# Editing an antibody Fv against the BEN domain of BEND3

The target was the BEN domain of human BEN domain-containing protein 3.

Target sequence: VPSPYLLSDKEVREIVQQSLSVGNFAARLLVRLFPELFTAENLRLQYNHSGACNKKQLDPTRLRLIRHYVEAVYPVEKMEEVWHYECIPSIDERCRRPNRKK

Starting Fv, with the heavy chain (HC) and light chain (LC) each numbered sequentially: VH: EVQLVQSGAEVKKPGESLKISCKGSGYTFTDDLIGWVRQMPGKGLEWMGIIDPEDSDKRYSPSFQGQVTISADKSITTAYLQWSSLKASDTAMYYCARYNLEEGINNFDLWGQGTLVTVSS VL: DIVMTQTPLSSPVTLGQPASISCRSSQSSLLFIFLVQLSWLQQRPGQPPRLLIYEYSKRLSGVPDRFSGSGAGTDFTLKISRVEAEDVGVYYCMQSLMTLNTFGGGTKVEIK

The predicted pose of the binder on its target:
Amino acid sequence: VPSPYLLSDKEVREIVQQSLSVGNFAARLLVRLFPELFTAENLRLQYNHSGACNKKQLDPTRLRLIRHYVEAVYPVEKMEEVWHYECIPSIDERCRRPNRKK
Amino acid sequence: EVQLVQSGAEVKKPGESLKISCKGSGYTFTDDLIGWVRQMPGKGLEWMGIIDPEDSDKRYSPSFQGQVTISADKSITTAYLQWSSLKASDTAMYYCARYNLEEGINNFDLWGQGTLVTVSS
Amino acid sequence: DIVMTQTPLSSPVTLGQPASISCRSSQSSLLFIFLVQLSWLQQRPGQPPRLLIYEYSKRLSGVPDRFSGSGAGTDFTLKISRVEAEDVGVYYCMQSLMTLNTFGGGTKVEIK
Repeated sequence: VPSPYLLSDKEVREIVQQSLSVGNFAARLLVRLFPELFTAENLRLQYNHSGACNKKQLDPTRLRLIRHYVEAVYPVEKMEEVWHYECIPSIDERCRRPNRKK
Repeated sequence: EVQLVQSGAEVKKPGESLKISCKGSGYTFTDDLIGWVRQMPGKGLEWMGIIDPEDSDKRYSPSFQGQVTISADKSITTAYLQWSSLKASDTAMYYCARYNLEEGINNFDLWGQGTLVTVSS
Repeated sequence: DIVMTQTPLSSPVTLGQPASISCRSSQSSLLFIFLVQLSWLQQRPGQPPRLLIYEYSKRLSGVPDRFSGSGAGTDFTLKISRVEAEDVGVYYCMQSLMTLNTFGGGTKVEIK
């Protein structure tokens, strides 16, 4: 895991406390770990998790880091289903949505 | 003044639908979350669910999943709690509360005055 | 599955004397301790709840300093150093874990 993207324990707690669901947690981590995509230039619109549909793939190393935080916080026996059916759709949707003002 | 103002008391019969409201003012409504809490007569507080008014993402308590619908209309800074078919056991006081997302707070720091719902034959 | 157990259920107190209210979570894992946020709410008779303490021990602005919160592991305590007449009401602990919020059953503080 690259050092510049490691979150402190305090940062993880804060994000958890603000998250509505496991998918929402993954999407909040996306914003935190991909800051270059969520600027006024809206680079996020060019990306999704896979790079399909004429888009660029989100950095797989940082995506794996998101997954590791999800696994640490939401320890469910069906994590593969949670990742593919809740986290990935939330990540891709967050790339499509307008930036939040705050 | 920062406040949450809820719709007035309701008297209903079993099987009827109901939608009660919670209007926020004095703060940026979409910056924070809105939760709903039930208090049955003489009983404690029960968390029902929470919504992000910015994008309508929501989470229900397992006890209330499928029993109610939480929604929001950010254009009029209002959150809603809705039943499709009321039961007598839904008789309770219902509060909305702001979950303040300010770093370090992350809690229900502002409460509405409550909406009394009475369901009887 | 998380249960928040408050004791006592009722705490009759003489004016000016201290009161102590306990709250215990059924969760005990290290992950729980790391992630949980615990708060205390006051509900005066006929009024909506009011946040007193968040993040275990931090008073919300405007809450008198006679209220203090503490905790270790799964055990949390609200103390009122000198109970006043306006402190009558029901006190609830609330645990927030991954935005799942759970209230304790409440402790009634009353003047004897």

All structures and outcomes here came from prediction, not from measurement.

## 1. LC Met98→Tyr

LC Met98→Tyr probably left the Fv binding much less tightly. The methionine, in CDR-L3, had rested against target Val16 and Tyr74, whereas the variant could not be placed reliably. The rigid ring may have been hard to accommodate in this setting. The starting design remained the reference.

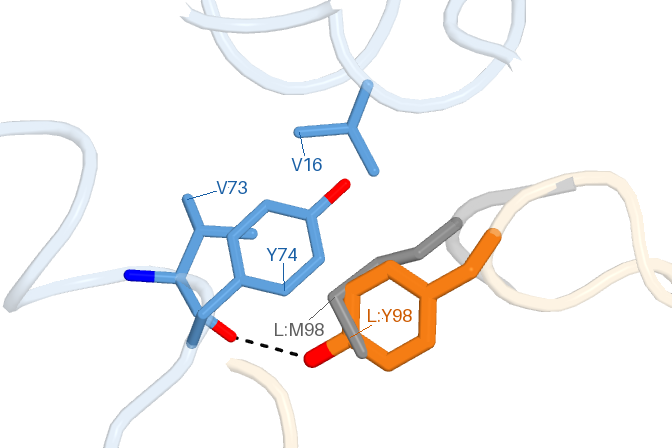
LC Met98→Tyr, with the old side chain in gray, the new one in orange, and target Val16, Val73 and Tyr74 in blue. Throughout, dashed lines are the polar contacts of just the one model drawn; the description keeps to bonds found in a majority of the models.

## 2. HC Asn106→His

With HC Asn106→His, predicted binding went down sharply. This CDR-H3 asparagine had hydrogen-bonded to target Glu14 and lain against Gln17 on the same helix. No dependable complex emerged with histidine, perhaps because its ring could not stand in for the compact amide. The edit was dropped.

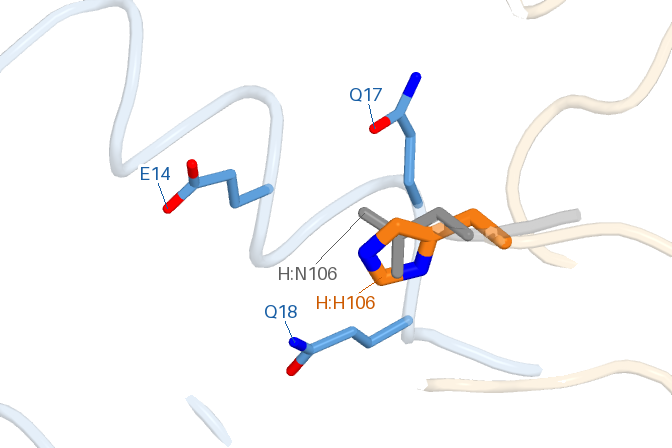
HC Asn106→His beside target Glu14, Gln17 and Gln18.

## 3. HC Arg59→Val/Glu103→Tyr/Asn106→Tyr and LC Phe34→Trp

The variant combining HC Arg59→Val/Glu103→Tyr/Asn106→Tyr with LC Phe34→Trp performed far worse than the reference in the predictions. Originally, HC Arg59 had touched target Leu20, HC Glu103 had paired with target Lys10, HC Asn106 had bonded to target Glu14, and LC Phe34 had covered target Asp9 and Arg13. The new binding mode was uncertain, and no single edit could be blamed. None was kept.

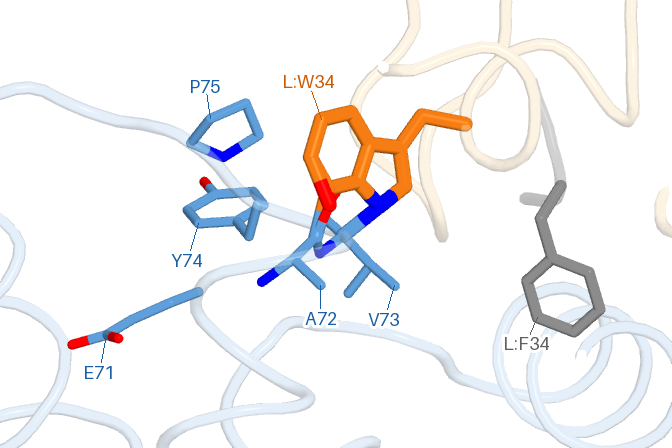
LC Phe34→Trp near target Glu71, Ala72, Val73, Tyr74 and Pro75, with the old binder laid onto the new pose.

## 4. HC Asp31→Trp

Given HC Asp31→Trp, the variant was expected to fall short of the reference. The CDR-H1 aspartate had sat against the target's terminal Lys102. An acid plausibly suited that basic tail better than an indole, although the variant's structure was too uncertain to confirm it. Aspartate stayed.

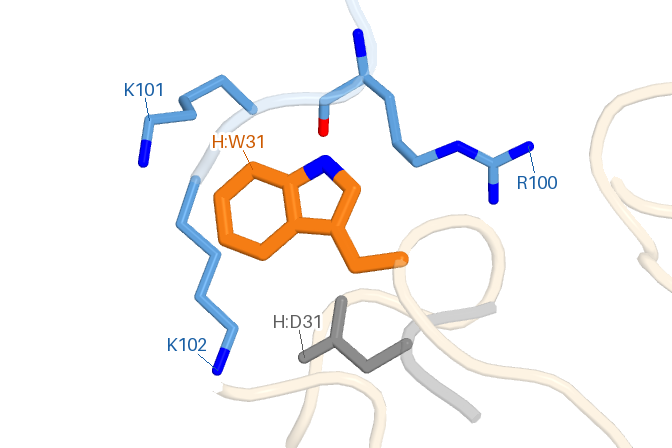
HC Asp31→Trp beside target Arg100, Lys101 and Lys102.

## 5. LC Met98→Lys

LC Met98→Lys likely weakened binding, and the prediction gave no trustworthy placement. Lysine is long and flexible like methionine, but its charged tip may have lacked a partner beside target Val16 and Tyr74. The reference was unchanged.

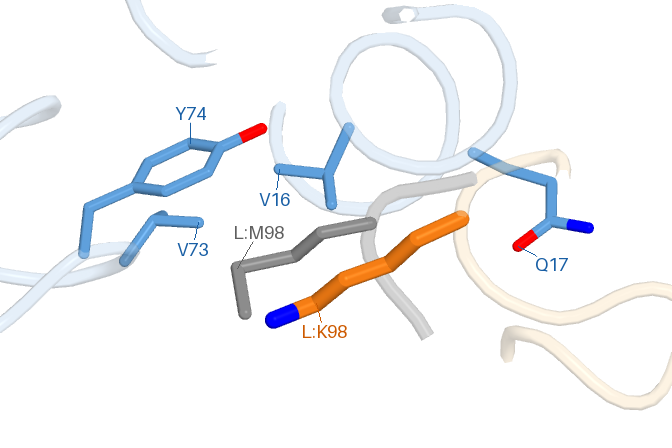
LC Met98→Lys with target Val16, Gln17, Val73 and Tyr74.

## 6. HC Asp52→Glu

With HC Asp52→Glu, predicted binding went up substantially. Both acids formed salt bridges from CDR-H2 to target Arg28 and Arg100, and elsewhere HC Glu103 lost its bridge to target Lys10, so the contacts alone did not explain the gain. The extra methylene may have let the carboxylate meet the arginines with less strain. This variant became the reference.

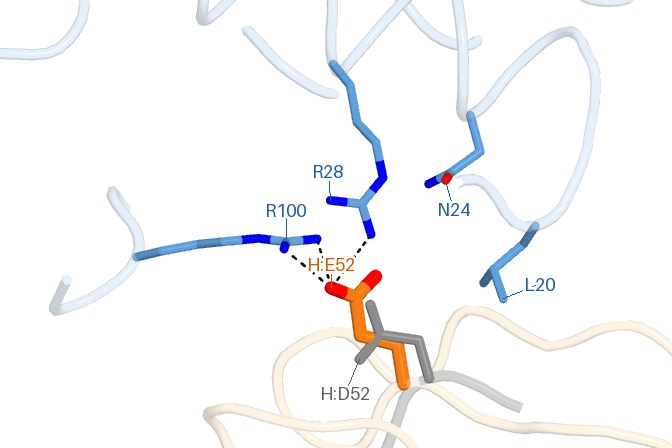
HC Asp52→Glu among target Leu20, Asn24, Arg28 and Arg100.

## 7. HC Leu33→His/Asp57→Leu/Leu101→Ile and LC Gln37→Ser

The variant carrying HC Leu33→His/Asp57→Leu/Leu101→Ile and LC Gln37→Ser was predicted to perform better than the reference. In CDR-H1, where leucine had only grazed the target, HC His33 hydrogen-bonded to the backbone of target Gln18 and packed against Leu20. HC Leu57 traded a salt bridge with target Arg97 for packing against Asn24. HC Ile101 still touched target Gln18 but lost the backbone hydrogen bond, and LC Ser37 stayed at the margin.

HC Glu103 and Asn106 also let go of target Glu14. The histidine's new bond may have helped, but the credit could not be divided. All four edits were carried forward.

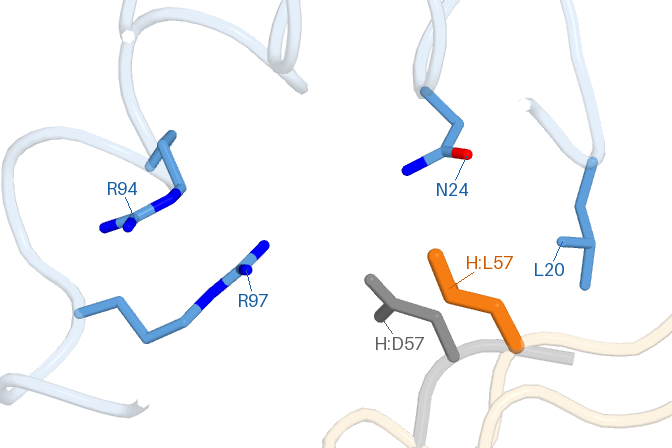
HC Asp57→Leu with target Leu20, Asn24, Arg94 and Arg97.

## 8. LC Met98→Tyr

Given LC Met98→Tyr on this background, the variant was expected to surpass the reference. The methionine had by now been lying against target Ser19. Tyrosine reached target Val16, Val73 and Tyr74 and hydrogen-bonded to the Val73 backbone, while LC Thr99 gained contact with target Leu20.

A ring with a polar tip seemed well matched to a hydrophobic patch edged by free backbone. The same edit had fared badly in variant 1, so its value apparently depended on the intervening edits. It joined the reference.

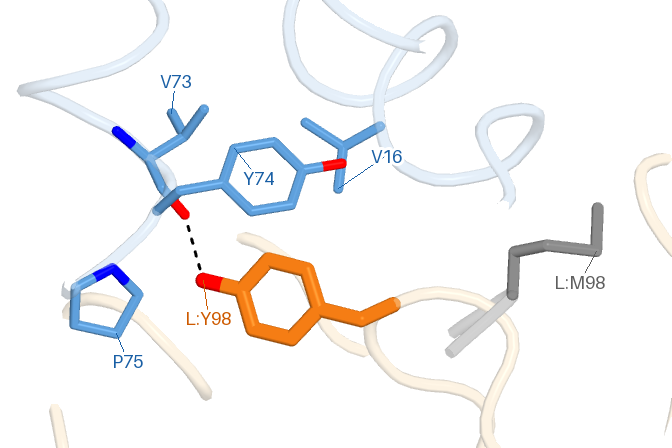
LC Met98→Tyr with target Val16, Val73, Tyr74 and Pro75, the old binder superimposed on the new pose.

## 9. HC Glu52→Ile/Asp55→Glu/Leu57→His and LC Glu55→Asp

HC Glu52→Ile/Asp55→Glu/Leu57→His with LC Glu55→Asp was predicted to leave binding much weaker. The two HC acids had engaged target Arg28, Arg97 and Arg100 between them, HC Leu57 had touched target Asn24, and LC Glu55 in CDR-L2 had held target Arg13 and Gln17. Disturbing so many charge pairs was a plausible cause, but no reliable pose emerged and the edits were not separated. All were discarded.

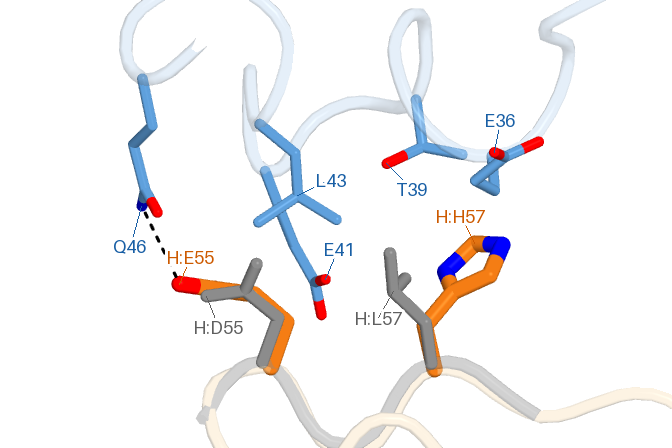
HC Asp55→Glu/Leu57→His near target Glu36, Thr39, Glu41, Leu43 and Gln46, with the old binder laid onto the new pose.

## 10. HC His33→Val

With HC His33→Val, predicted binding fell steeply and the docking became uncertain. A valine side chain cannot hydrogen-bond to the backbone of target Gln18 and has less reach toward Leu20, which suggested that those contacts mattered. Histidine was retained.

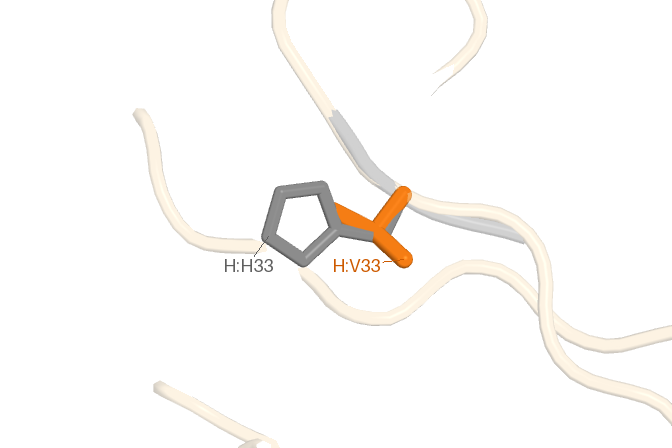
HC His33→Val, with the old binder laid onto the new pose and no target residue near enough to draw.

## 11. HC His33→Leu/Ile101→Leu and LC Phe32→Leu/Ser37→Gln

The variant with HC His33→Leu/Ile101→Leu and LC Phe32→Leu/Ser37→Gln did far worse than the reference in the modelling. It undid three edits from variant 7 and removed the CDR-L1 ring that had lain on target Pro75. No credible complex resulted. Losing HC His33 may have contributed, as in variant 10, but the other edits could have too. The reference stood.

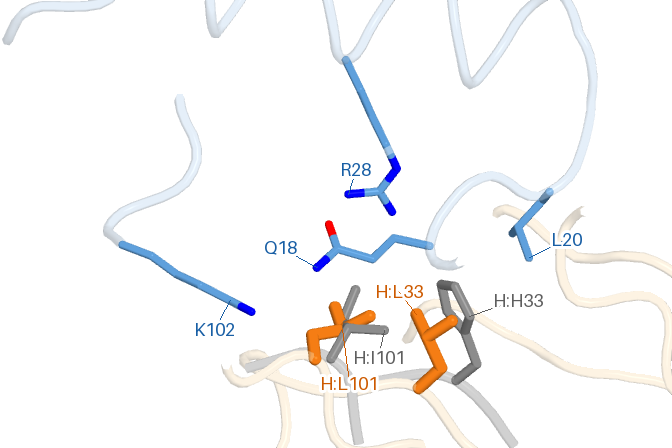
HC His33→Leu/Ile101→Leu with target Gln18, Leu20, Arg28 and Lys102.

## 12. LC Tyr98→Arg

Given LC Tyr98→Arg, the variant was expected to roughly equal the reference. Arginine preserved the packing against target Val16 and Tyr74 and the hydrogen bond to the Val73 backbone. Elsewhere, HC Glu54 replaced HC Glu52 in a salt bridge with target Arg100. Reach and a hydrogen-bond donor therefore seemed to matter more than aromaticity on this background. Tyrosine stayed.

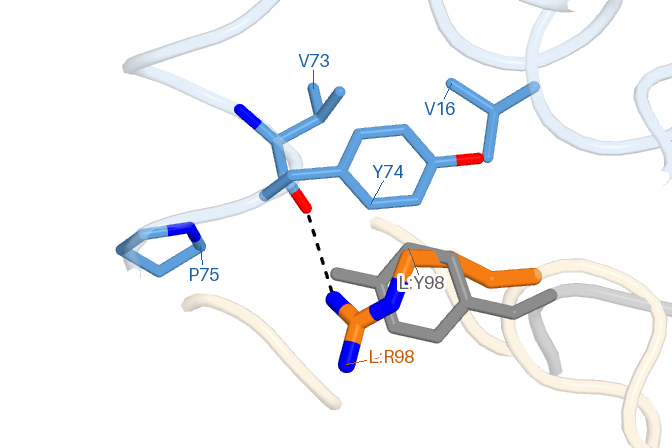
LC Tyr98→Arg beside target Val16, Val73, Tyr74 and Pro75.

## 13. HC Asn106→Thr

HC Asn106→Thr probably loosened binding. In the modelled reference, the asparagine hydrogen-bonded to target Gln17 and Gln18, whereas threonine only brushed Gln17, presumably being too short to make those bonds. LC Glu55 also lost its bond to target Gln17. Gains elsewhere, including a salt bridge from HC Asp31 to target Lys102, apparently did not compensate, and the edit was dropped.

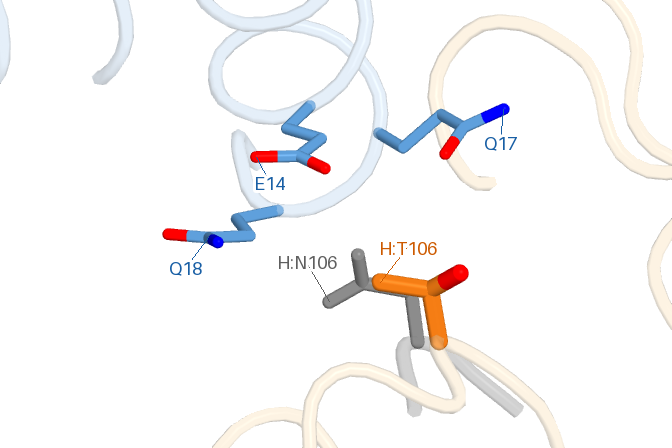
HC Asn106→Thr with target Glu14, Gln17 and Gln18.

## 14. HC Glu102→Tyr

With HC Glu102→Tyr, computed binding went down markedly. This CDR-H3 glutamate had scarcely reached target Lys101, and tyrosine found no lasting partner, so local contacts explained little. The acid may have offered longer-range attraction or supported the loop's shape. Amid other shifts, HC His33 and Asn106 lost their hydrogen bonds to target Gln18 and Gln17, respectively. Glutamate was kept.

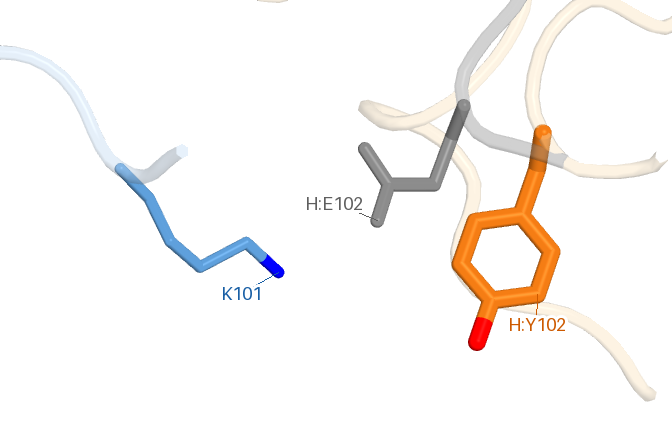
HC Glu102→Tyr near target Lys101.

## 15. LC Thr99→Gly

The LC Thr99→Gly variant was predicted to perform about on par with the reference. Glycine gave up this CDR-L3 threonine's hydrogen bond to the backbone of target Ser19 and most of its contact with Leu20. HC Glu52 and Asp55 also lost their bridges to target Arg100. New hydrogen bonds, from HC Arg59 to the target Leu20 backbone and from HC Thr30 to target Lys101, may have offset this. The reference kept threonine.

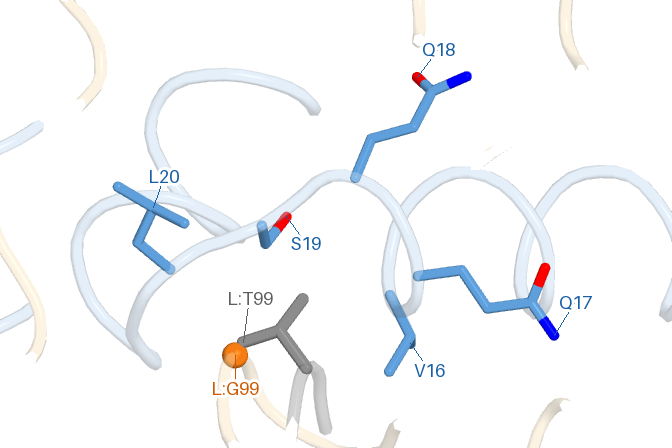
LC Thr99→Gly alongside target Val16, Gln17, Gln18, Ser19 and Leu20.

## 16. LC Ser37→Thr

Given LC Ser37→Thr, the variant was expected to fall far short of the reference. Serine had only skimmed target Arg13 and Gln17, while threonine pressed against Arg13. Meanwhile, HC Asn106 lost its hold on target Gln17, and HC Glu52 its bridge to target Arg100. The branched side chain may have nudged the target helix out of position. Serine stayed.

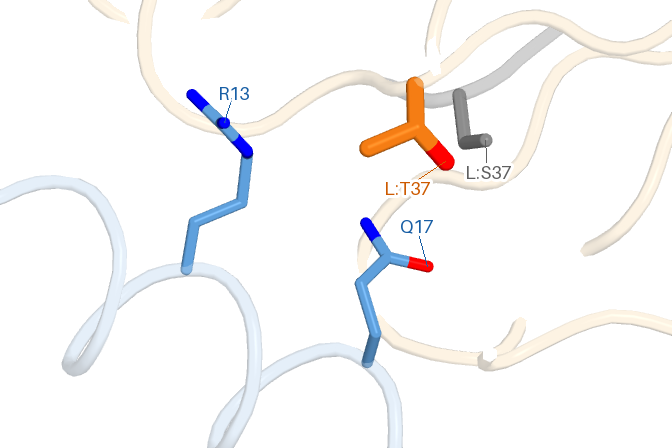
LC Ser37→Thr beside target Arg13 and Gln17.

## 17. LC Leu35→Asp

LC Leu35→Asp was predicted to leave the Fv binding far less tightly. The CDR-L1 leucine had nestled against target Val16 and Val73. Aspartate made no stable contact, likely because burying a carboxylate against valines is costly. Neighbouring LC Phe34 also lost its packing against target Asp9 and its backbone bond to Arg13. The edit was discarded.

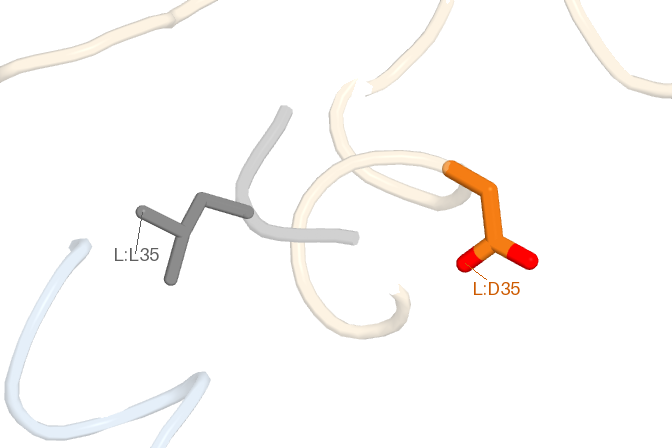
LC Leu35→Asp, with the old binder superimposed on the new pose and no target residue near enough to draw.

## 18. HC Glu54→Asp

With HC Glu54→Asp, predicted binding dropped sharply. The CDR-H2 glutamate had lain along target Arg100, whereas aspartate made a backbone hydrogen bond with it and leaned on Lys101. HC Glu52 and Asp55 lost their bridges to target Arg100, but variant 15 had tolerated that, so the contacts did not fully explain the drop. Glutamate remained.

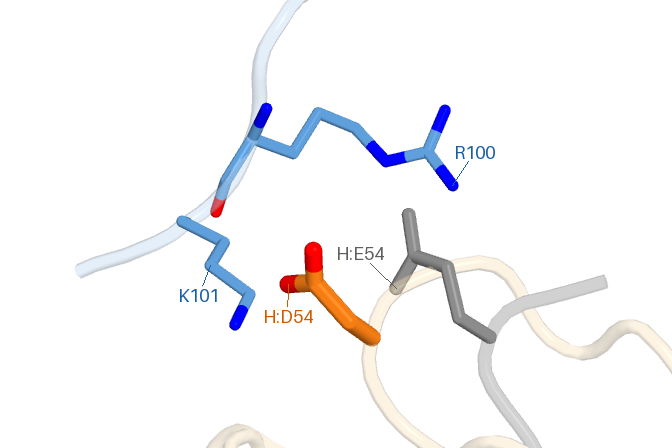
HC Glu54→Asp with target Arg100 and Lys101.

## 19. HC Glu54→Gln

The HC Glu54→Gln variant performed about as well as the reference in the predictions. Glutamine hardly touched target Arg100, which exchanged its bridges with HC Glu52 and Asp55 for bonds with HC Thr30 and Asp31. Set beside variant 18, this suggested that length mattered more than charge here. The reference did not change.

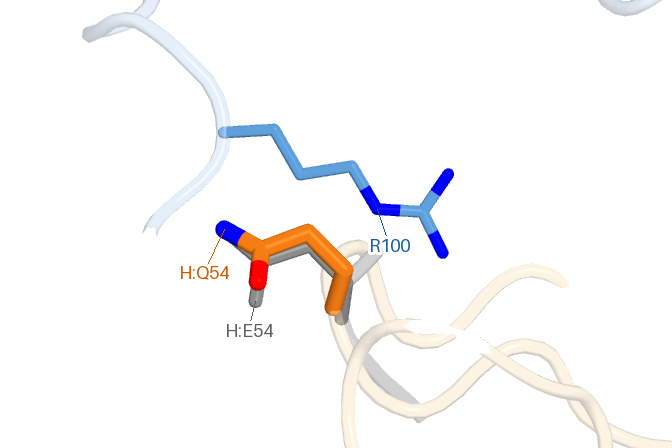
HC Glu54→Gln beside target Arg100.

## The final design and what the predictions favored

The best design was variant 8, carrying HC Leu33→His/Asp52→Glu/Asp57→Leu/Leu101→Ile and LC Gln37→Ser/Met98→Tyr. It was predicted to bind far better than the start, with a confidently modelled interface.

Final sequence: VH: EVQLVQSGAEVKKPGESLKISCKGSGYTFTDDHIGWVRQMPGKGLEWMGIIEPEDSLKRYSPSFQGQVTISADKSITTAYLQWSSLKASDTAMYYCARYNIEEGINNFDLWGQGTLVTVSS VL: DIVMTQTPLSSPVTLGQPASISCRSSQSSLLFIFLVSLSWLQQRPGQPPRLLIYEYSKRLSGVPDRFSGSGAGTDFTLKISRVEAEDVGVYYCMQSLYTLNTFGGGTKVEIK

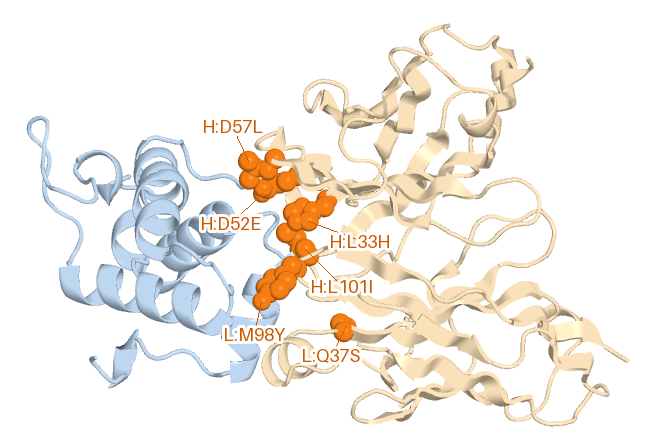
The whole final complex, with the target in pale blue, the binder in pale orange, and side chains that differ from the start as orange spheres.

The predictions favored acids facing the target's arginines: glutamate rather than aspartate at HC 52 for Arg28 and Arg100, supported by HC Asp55 at target Arg97 and Arg100 and by LC Glu55 at target Arg13. Around target Gln17 and Gln18, they favored hydrogen-bonding side chains of suitable reach, especially HC His33 and Asn106. The target's hydrophobic patch of Val16, Val73 and Tyr74 called for a nonpolar LC Leu35 and, once the earlier edits were in place, tyrosine or arginine at LC 98 to pack and bond to the backbone.

The predictions argued against an acid at LC 35, threonine at LC 37, a shorter side chain at HC 54 and tyrosine at HC 102. Even residues that hardly met the target proved costly to change, and an edit's value on one background did not always hold on another.